Client: My target is a transcriptional regulator from an unclassified Spirochaetota bacterium, possibly just one domain of it, and my binder is a nanobody.

Target: MKKVEAVIRPSSLQRIKTELSSLGIHGITVLEAGGYARQRGHKELYKGKEYDAELIPKLMIMLVTKDDMVGKIVEKISEVCYSGEIGDGKIFISPIEDVYRIRTKENGEQAL

Starting nanobody: QVQLQESGGGLVQPGGSLRLSCAASGSKVSESMVGWYRQAPGKQREPVAISFNPETSKYAEPVKGRFTISRDNAQNKVYLQMNSLKPEDTAVYYCWLFDLNRLRDSWGQGTQVTVSS

Modelled complex:
Amino acid sequence: MKKVEAVIRPSSLQRIKTELSSLGIHGITVLEAGGYARQRGHKELYKGKEYDAELIPKLMIMLVTKDDMVGKIVEKISEVCYSGEIGDGKIFISPIEDVYRIRTKENGEQAL
Amino acid sequence: QVQLQESGGGLVQPGGSLRLSCAASGSKVSESMVGWYRQAPGKQREPVAISFNPETSKYAEPVKGRFTISRDNAQNKVYLQMNSLKPEDTAVYYCWLFDLNRLRDSWGQGTQVTVSS
């Protein structure tokens, strides 16, 4: 099992949810964040406004999935988020030892 | 291991065309993201064209409408058709492959493209 975390532009969220749902992935956690990067001289849109600040609104999405799904998830997030400009985001992939579903007491892949 | 071999570079006049080819082994193009990057002297390597899958490709702004990336899954090759070439397109062009099963990228050795009158 792997945890996939992606820092993305807020504008990408709805399409990412749609694409991941088509892969059968429905359990996504979303966190609001501020991104600090070397984006001086670059502009991003958030809620229809340009931002020229060093701290730019971002989202972090998080999901846990089977090893064999990670490639397809990386492909879809990359396709949606790519512009070639600073601020396209990052995808973090880490091993997950176990998952425990609190309600059912299932663990491992059955708890996904 | 994964190997990428570029070919098709050379010297061409402004306005001319070239087709770059990249032969892949050790990874399947059909199971990868693939692309072309370029590096001009004194500059950083930059993306030119990325094919995320057979349906979606994205291009750097200076090459939109002039360059086309394509795949031949049966021969395990990637192509870059470069039309209306300009002197600023002069660079070493690198084939790039990201194997979606291994979660690793690979690079070719590069092919020189020179656009000069």
């Amino acid at each position: 099992m792997k945890k996939v975390e992606a820092v993305i532009r807020p504008s990408s969220l709805q399409r990412i949810k749609t694409e991941l749902s088509s892969l059968g992935i429905h359990g996504i956690t979303v966190l609001e964040a501020g991104g600090y990067a070397r984006q001086r001289g670059h502009k991003e849109l958030y809620k229809g406004k340009e931002y020229d600040a060093e701290l730019i609104p971002k989202l972090m999405i998080m999901l846990v999935t089977k090893d064999d799904m990670v490639g397809k998830i990386v492909e879809k997030i990359s396709e949606v988020c790519y512009s070639g400009e600073i601020g396209d985001g990052k995808i973090f992939i880490s091993p997950i030892e176990d998952v425990y579903r609190i309600r059912t007491k299932e663990n491992g892949e059955q708890a996904l | 291991q994964v190997q990428l071999q570029e070919s098709g570079g050379g010297l061409v006049q402004p306005g001319g065309s070239l087709r770059l080819s990249c032969a892949a082994s050790g990874s399947k193009v059909s199971e990868s993201m693939v692309g072309w990057y370029r590096q001009a002297p004194g500059k950083q390597r930059e993306p030119v064209a990325i094919s995320f899958n057979p349906e979606t490709s994205k291009y750097a702004e200076p090459v939109k409408g002039r360059f086309t990336i394509s795949r031949d899954n049966a021969q395990n090759k990637v192509y870059l058709q470069m039309n209306s070439l300009k002197p600023e397109d002069t660079a070493v062009y690198y084939c790039w492959l990201f194997d979606l099963n291994r979660l690793r990228d690979s690079w070719g050795q590069g092919t020189q493209v020179t656009v000069s009158s």

Where does it sit?

Consultant: Mainly along the target's helix from Val70 to Val80, reaching Tyr82 in the following loop and Ile93 on a strand. Numbering is sequential along each chain, with no antibody scheme. The structures and binding effects here are model predictions, so experiments might show something different.

Client: What about Asn53Arg + Thr56His, in the nanobody's CDR2? Asn53 hydrogen-bonds to the target's Glu75 and Glu79, while Thr56 both bonds to and rests against Glu79.

Consultant: This variant is computed to be strongly unfavorable, and no reliable binding position emerges. Arginine might seem suited to glutamates, but both replacements are larger and may not fit where short polar groups do.

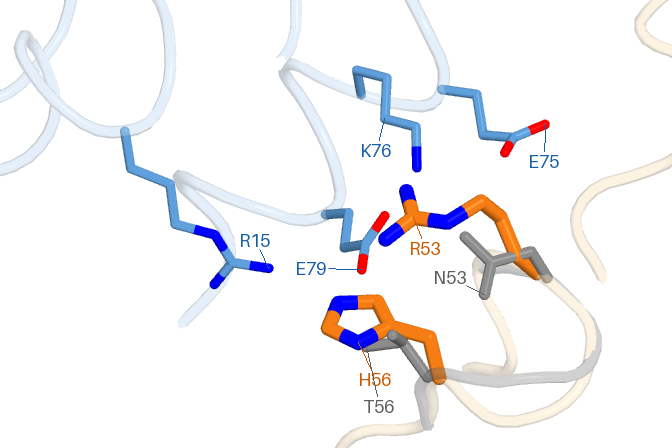
Asn53Arg + Thr56His on the baseline pose near Glu75, Lys76 and Glu79, with old side chains gray, new ones orange and target residues blue. Here and below, any dashes link polar atoms that lie close in one sampled model; the discussion ignores those that don't recur across predictions.

Client: And Thr56Ser + Lys58Ile + Leu103Asn? Lys58 bonds to the target's backbone at Glu79 and Tyr82 and lies against Tyr82. Leu103, in CDR3, touches the target's Val70 and Ile93.

Consultant: The predicted effect is very negative, with no trustworthy pose. Isoleucine cannot make lysine's side-chain hydrogen bonds, and asparagine is a poor match for a hydrophobic patch, though any of the three substitutions could contribute.

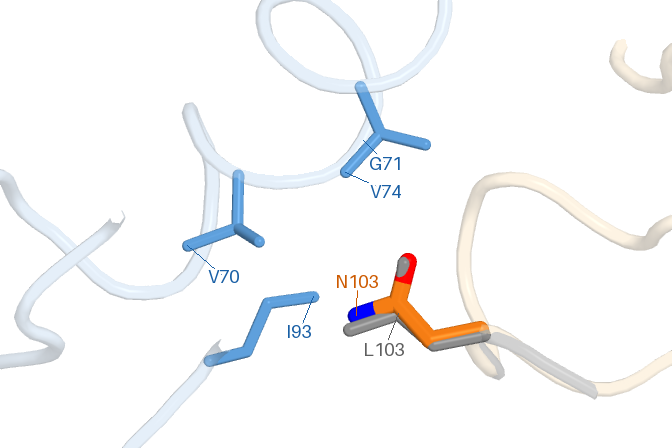
Leu103Asn on the baseline pose near Val70, Val74 and Ile93.

Client: How does Phe52Met + Thr56Ser fare? Phe52 lies across the target's Ser78, Glu79 and Tyr82.

Consultant: It is predicted to destabilize the complex greatly, leaving the placement uncertain. Serine keeps a hydroxyl and methionine stays hydrophobic, so the missing methyl group or flat ring may matter.

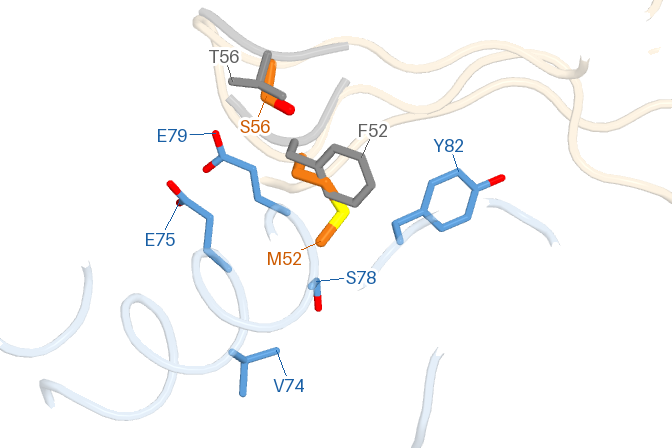
Phe52Met + Thr56Ser on the baseline pose near Ser78, Glu79 and Tyr82.

Client: Suppose the ring moves, with Ile50Phe + Phe52Ile? Ile50 shares the target's Tyr82 with Phe52.

Consultant: That is computed to be unfavorable. The nanobody adopts a different pose, with Phe50 against the target's Leu55, Ile56 and Pro57, and Ile52 against its Glu32 and Pro57. The original site seems to depend on where each shape sits.

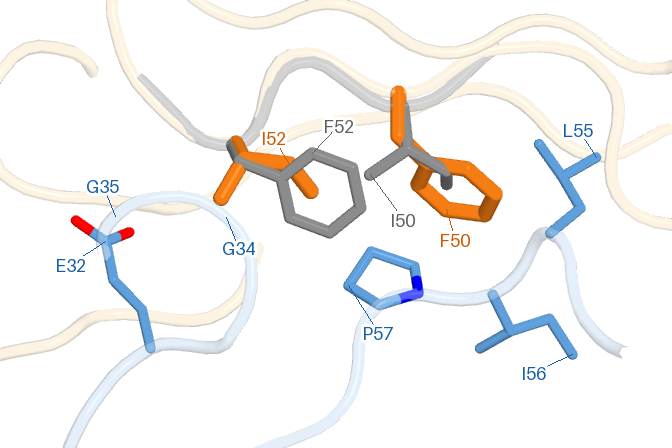
Ile50Phe + Phe52Ile, with the baseline nanobody superposed on the variant, near Glu32, Leu55, Ile56 and Pro57.

Client: What of Ile50Met + Asp105Asn? Ile50 touches Tyr82, and Asp105, in CDR3, has no consistent partner on the target.

Consultant: The predicted effect is positive, and this becomes the baseline. Met50 still touches Tyr82, and Asn105 makes no lasting contact. Removing a negative charge could help near an acidic site, but the contacts do not explain the gain.

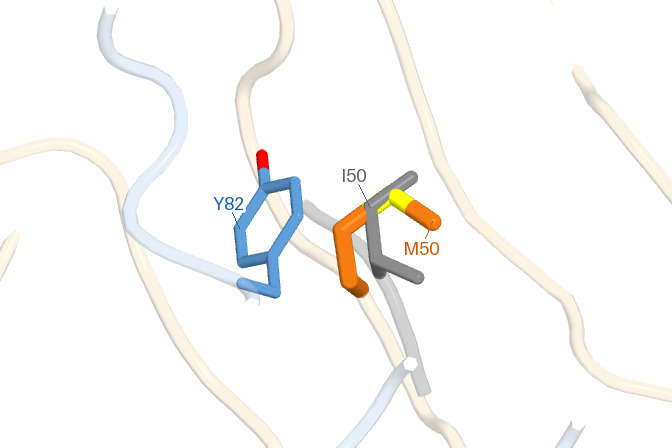
Ile50Met beside the target's Tyr82.

Client: Then Thr56Asn + Lys58Trp + Leu100Thr? Thr56 and Lys58 hold the target's Glu79 and Tyr82, though Lys58 now sits near its like-charged Arg15. Leu100 rests on the target's Gly71 and Glu75.

Consultant: It is predicted to destabilize the complex severely, and no dependable pose results. Any relief from charge repulsion is probably outweighed by losing lysine's backbone bonds or disturbing the other two positions.

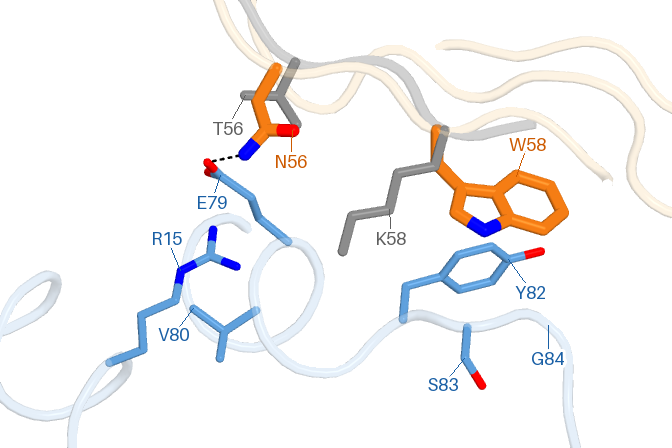
Lys58Trp + Thr56Asn near Arg15, Glu79 and Tyr82.

Client: How about Phe52Met + Thr56Asp? Both original residues touch the target's Glu79.

Consultant: The variant is computed to be highly unfavorable, with no clear docking position. Besides the loss of the ring, aspartate would put a negative charge beside Glu79, which probably repels it.

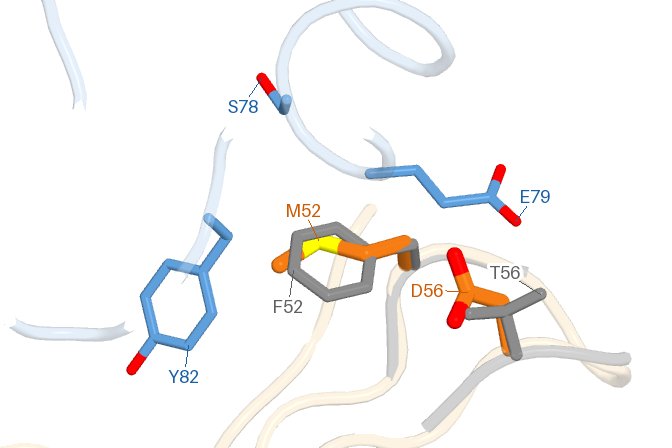
Phe52Met + Thr56Asp on the baseline pose near Ser78, Glu79 and Tyr82.

Client: And Phe52Leu + Lys58Tyr, where both original residues lie against the target's Tyr82?

Consultant: Here the predicted effect is strongly negative, and the pose is unresolved. Leucine offers less flat surface than phenylalanine, and tyrosine may be unable to reach the backbone as a flexible lysine does.

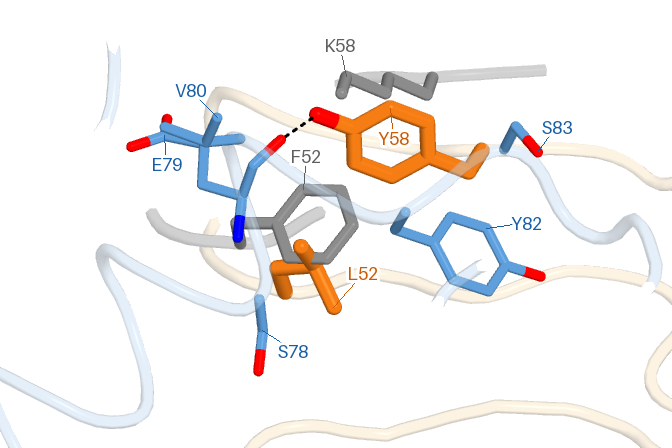
Lys58Tyr + Phe52Leu near Ser78, Glu79 and Tyr82.

Client: What happens with Pro54Glu + Phe98Asn + Leu100His? Pro54 has no regular contact, Phe98 only grazes the target's Val74, and Leu100 covers its Gly71 and Glu75.

Consultant: This is predicted to stabilize the complex, so all three enter the baseline. His100 keeps leucine's contacts and adds a hydrogen bond to Glu75, while Glu54 and Asn98 have no stable partners. The nanobody's Leu103 gains the target's Val74, and its Met33 leaves Ser78. The new bond is a plausible cause, but it is not isolated.

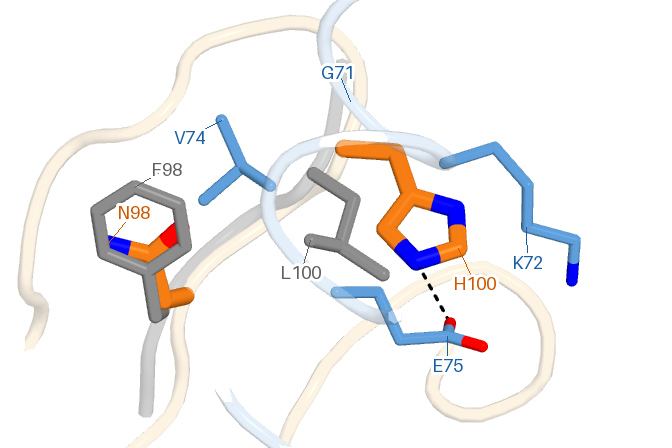
Leu100His + Phe98Asn near Gly71, Val74 and Glu75.

Client: What about Glu55Asp + Thr56Arg? The nanobody's Glu55 makes no sustained contact, and Thr56 bonds to the target's Glu79.

Consultant: It is computed to be very unfavorable. Arg56 touches Glu79 but loses the hydrogen bond, and Asp55 remains without a partner. An opposite charge apparently cannot replace a well-placed hydroxyl, although Asp55 might also affect the loop.

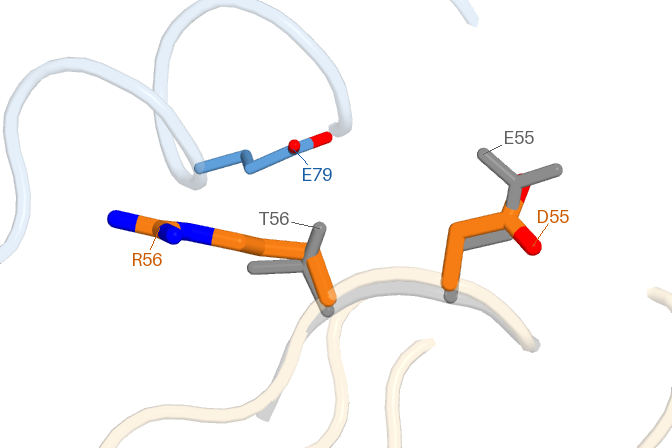
Thr56Arg + Glu55Asp near the target's Glu79.

Client: And Met50Ile + Asn101Arg? Met50 leans on the target's Tyr82, while Asn101 has no persistent contact.

Consultant: The pair is computed to be favorable and is carried forward. Ile50 touches Tyr82, and Arg101 finds no steady partner, so the contacts leave this unexplained. Added positive charge may suit the nearby glutamates. Since swaps in both directions at position 50 accompany gains, neither residue is clearly preferred.

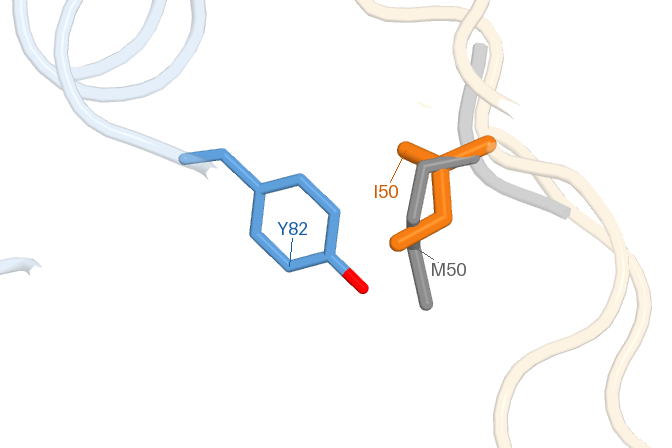
Met50Ile beside the target's Tyr82.

Client: How does Ile50Leu + Thr56Gln compare? Those positions meet the target's Tyr82 and Glu79, respectively.

Consultant: Its predicted effect is negative. Leu50 keeps Tyr82, and the nanobody's Asn53 gains packing against Glu75, but Gln56 touches Glu79 without bonding to it. That missing bond, also absent with arginine, is the likelier cause.

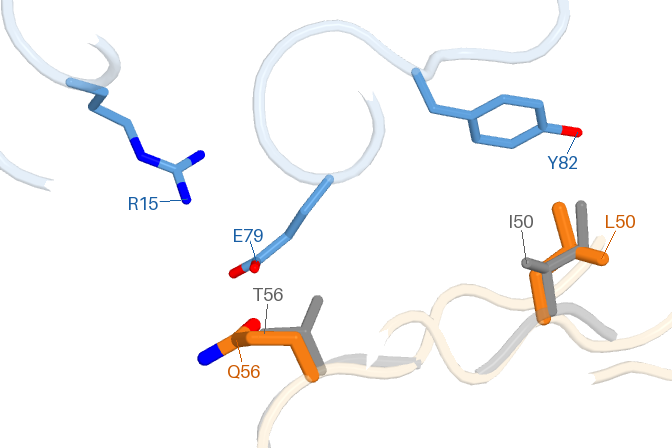
Thr56Gln + Ile50Leu near Arg15, Glu79 and Tyr82.

Client: Take Phe52Ala + Asn53Asp + Thr56Val. All three original residues engage the target's Glu79, and Asn53 also bonds to Glu75.

Consultant: They are predicted to destabilize the complex sharply, with no credible pose. Alanine removes the ring, aspartate would face two acids, and valine mimics threonine's shape without its hydroxyl. Each could be costly.

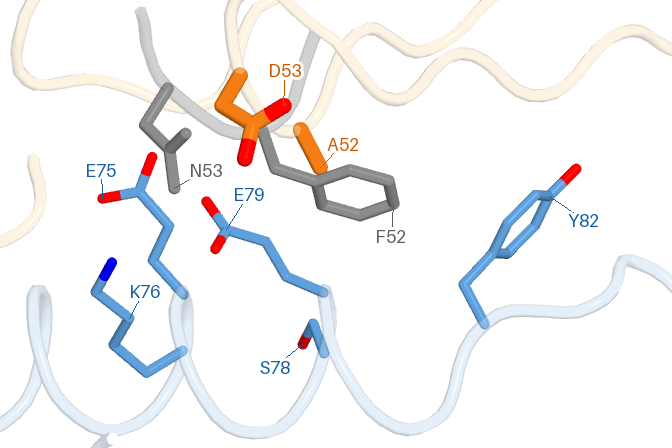
Phe52Ala + Asn53Asp near Glu75, Ser78, Glu79 and Tyr82.

Client: What about Phe52Asn + Asn53Pro, replacing the ring on the target's Ser78, Glu79 and Tyr82 and the amide bonded to its two glutamates?

Consultant: The predicted effect is heavily negative, and the binding position is undetermined. Asparagine likely covers too little surface, while proline cannot donate hydrogen bonds and may distort the loop.

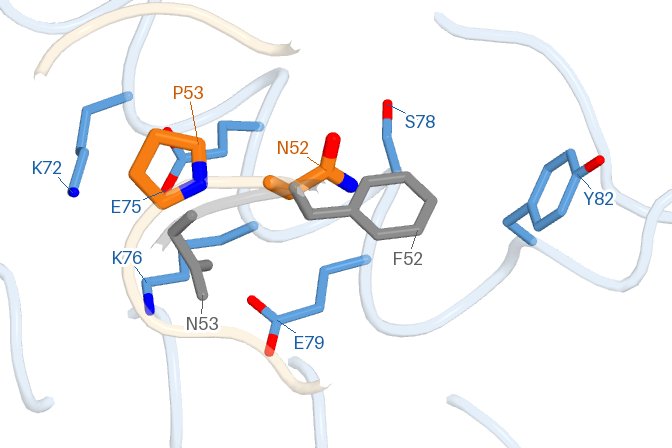
Phe52Asn + Asn53Pro on the baseline pose near Glu75, Glu79 and Tyr82.

Client: And Asn98Phe + His100Leu? Asn98 has no fixed partner. His100 lies against the target's Gly71, Lys72 and Glu75, bonding to Glu75.

Consultant: This reversion is computed to be unfavorable. Leu100 keeps Gly71 and Glu75 but loses Lys72 and the bond, and Phe98 just brushes Val74. The nanobody's Leu103 loses Gly71 and Val74, and its Met33 shifts from Glu75 to Ser78. Asn98 and His100 therefore seem useful as a pair, perhaps by seating CDR3 better.

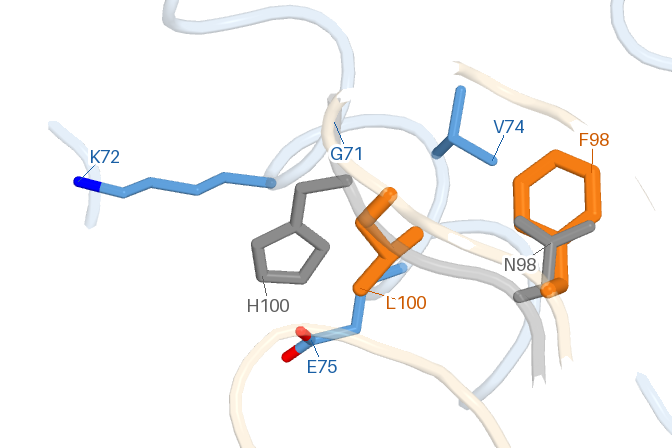
His100Leu + Asn98Phe near Gly71, Lys72, Val74 and Glu75.

Client: What of Asn53Lys + His100Asn? Both original residues bond to the target's Glu75, and Asn53 also bonds to Glu79.

Consultant: The variant is predicted to destabilize the complex substantially. Lys53 loses both bonds and sits near the target's positive Lys76. Asn100 touches Gly71 and Glu75 without a bond. Lost hydrogen bonds and charge repulsion probably combine.

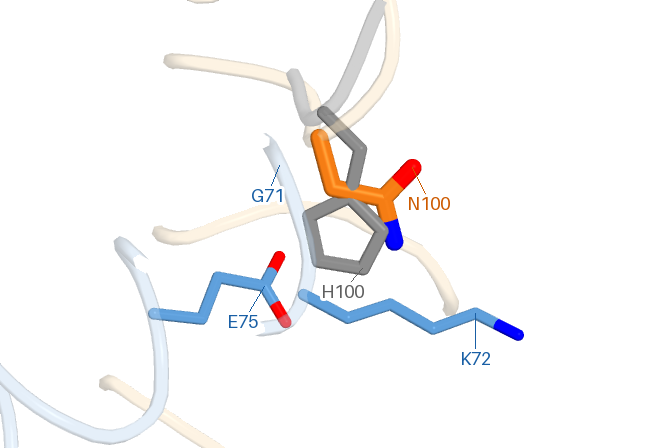
His100Asn near Gly71, Lys72 and Glu75.

Client: Which design comes out best overall?

Consultant: The one carrying Pro54Glu + Phe98Asn + Leu100His + Asn101Arg + Asp105Asn, with position 50 back at isoleucine. It is computed to be far more favorable than the start, and its modelled interface is confident.

Final nanobody: QVQLQESGGGLVQPGGSLRLSCAASGSKVSESMVGWYRQAPGKQREPVAISFNEETSKYAEPVKGRFTISRDNAQNKVYLQMNSLKPEDTAVYYCWLNDHRRLRNSWGQGTQVTVSS

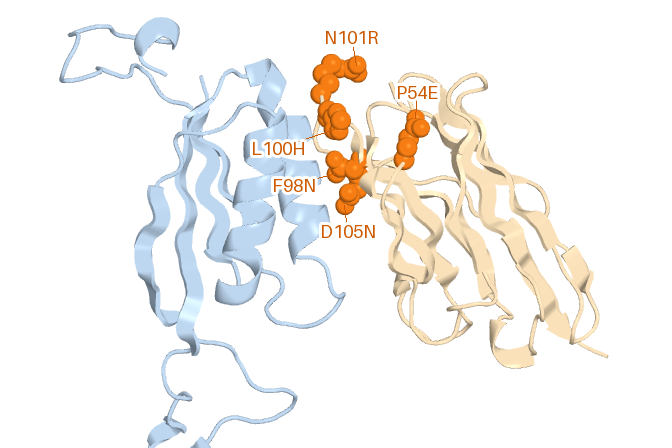
The final complex, with the target pale blue, the nanobody pale orange and side chains that differ from the start as orange spheres.

Client: So what does this target want from a binder?

Consultant: The predictions favor keeping the nanobody's CDR2 core: an aromatic ring at 52 across the target's Ser78, Glu79 and Tyr82, short neutral hydrogen-bond donors at 53 and 56 for its glutamates, and lysine at 58 for its backbone. Position 50 accepts isoleucine or methionine against Tyr82.

Along the helix, they favor the nanobody's His100 bonding to Glu75, accompanied by Asn98, with Leu103 against the target's Gly71 and Val74 and Met33 against Glu75.

They argue against removing the ring at 52, putting acids or long basic side chains at 53 or 56, or replacing Lys58 with a hydrophobic or aromatic residue. Because substitutions always come in groups, these individual preferences remain inferences.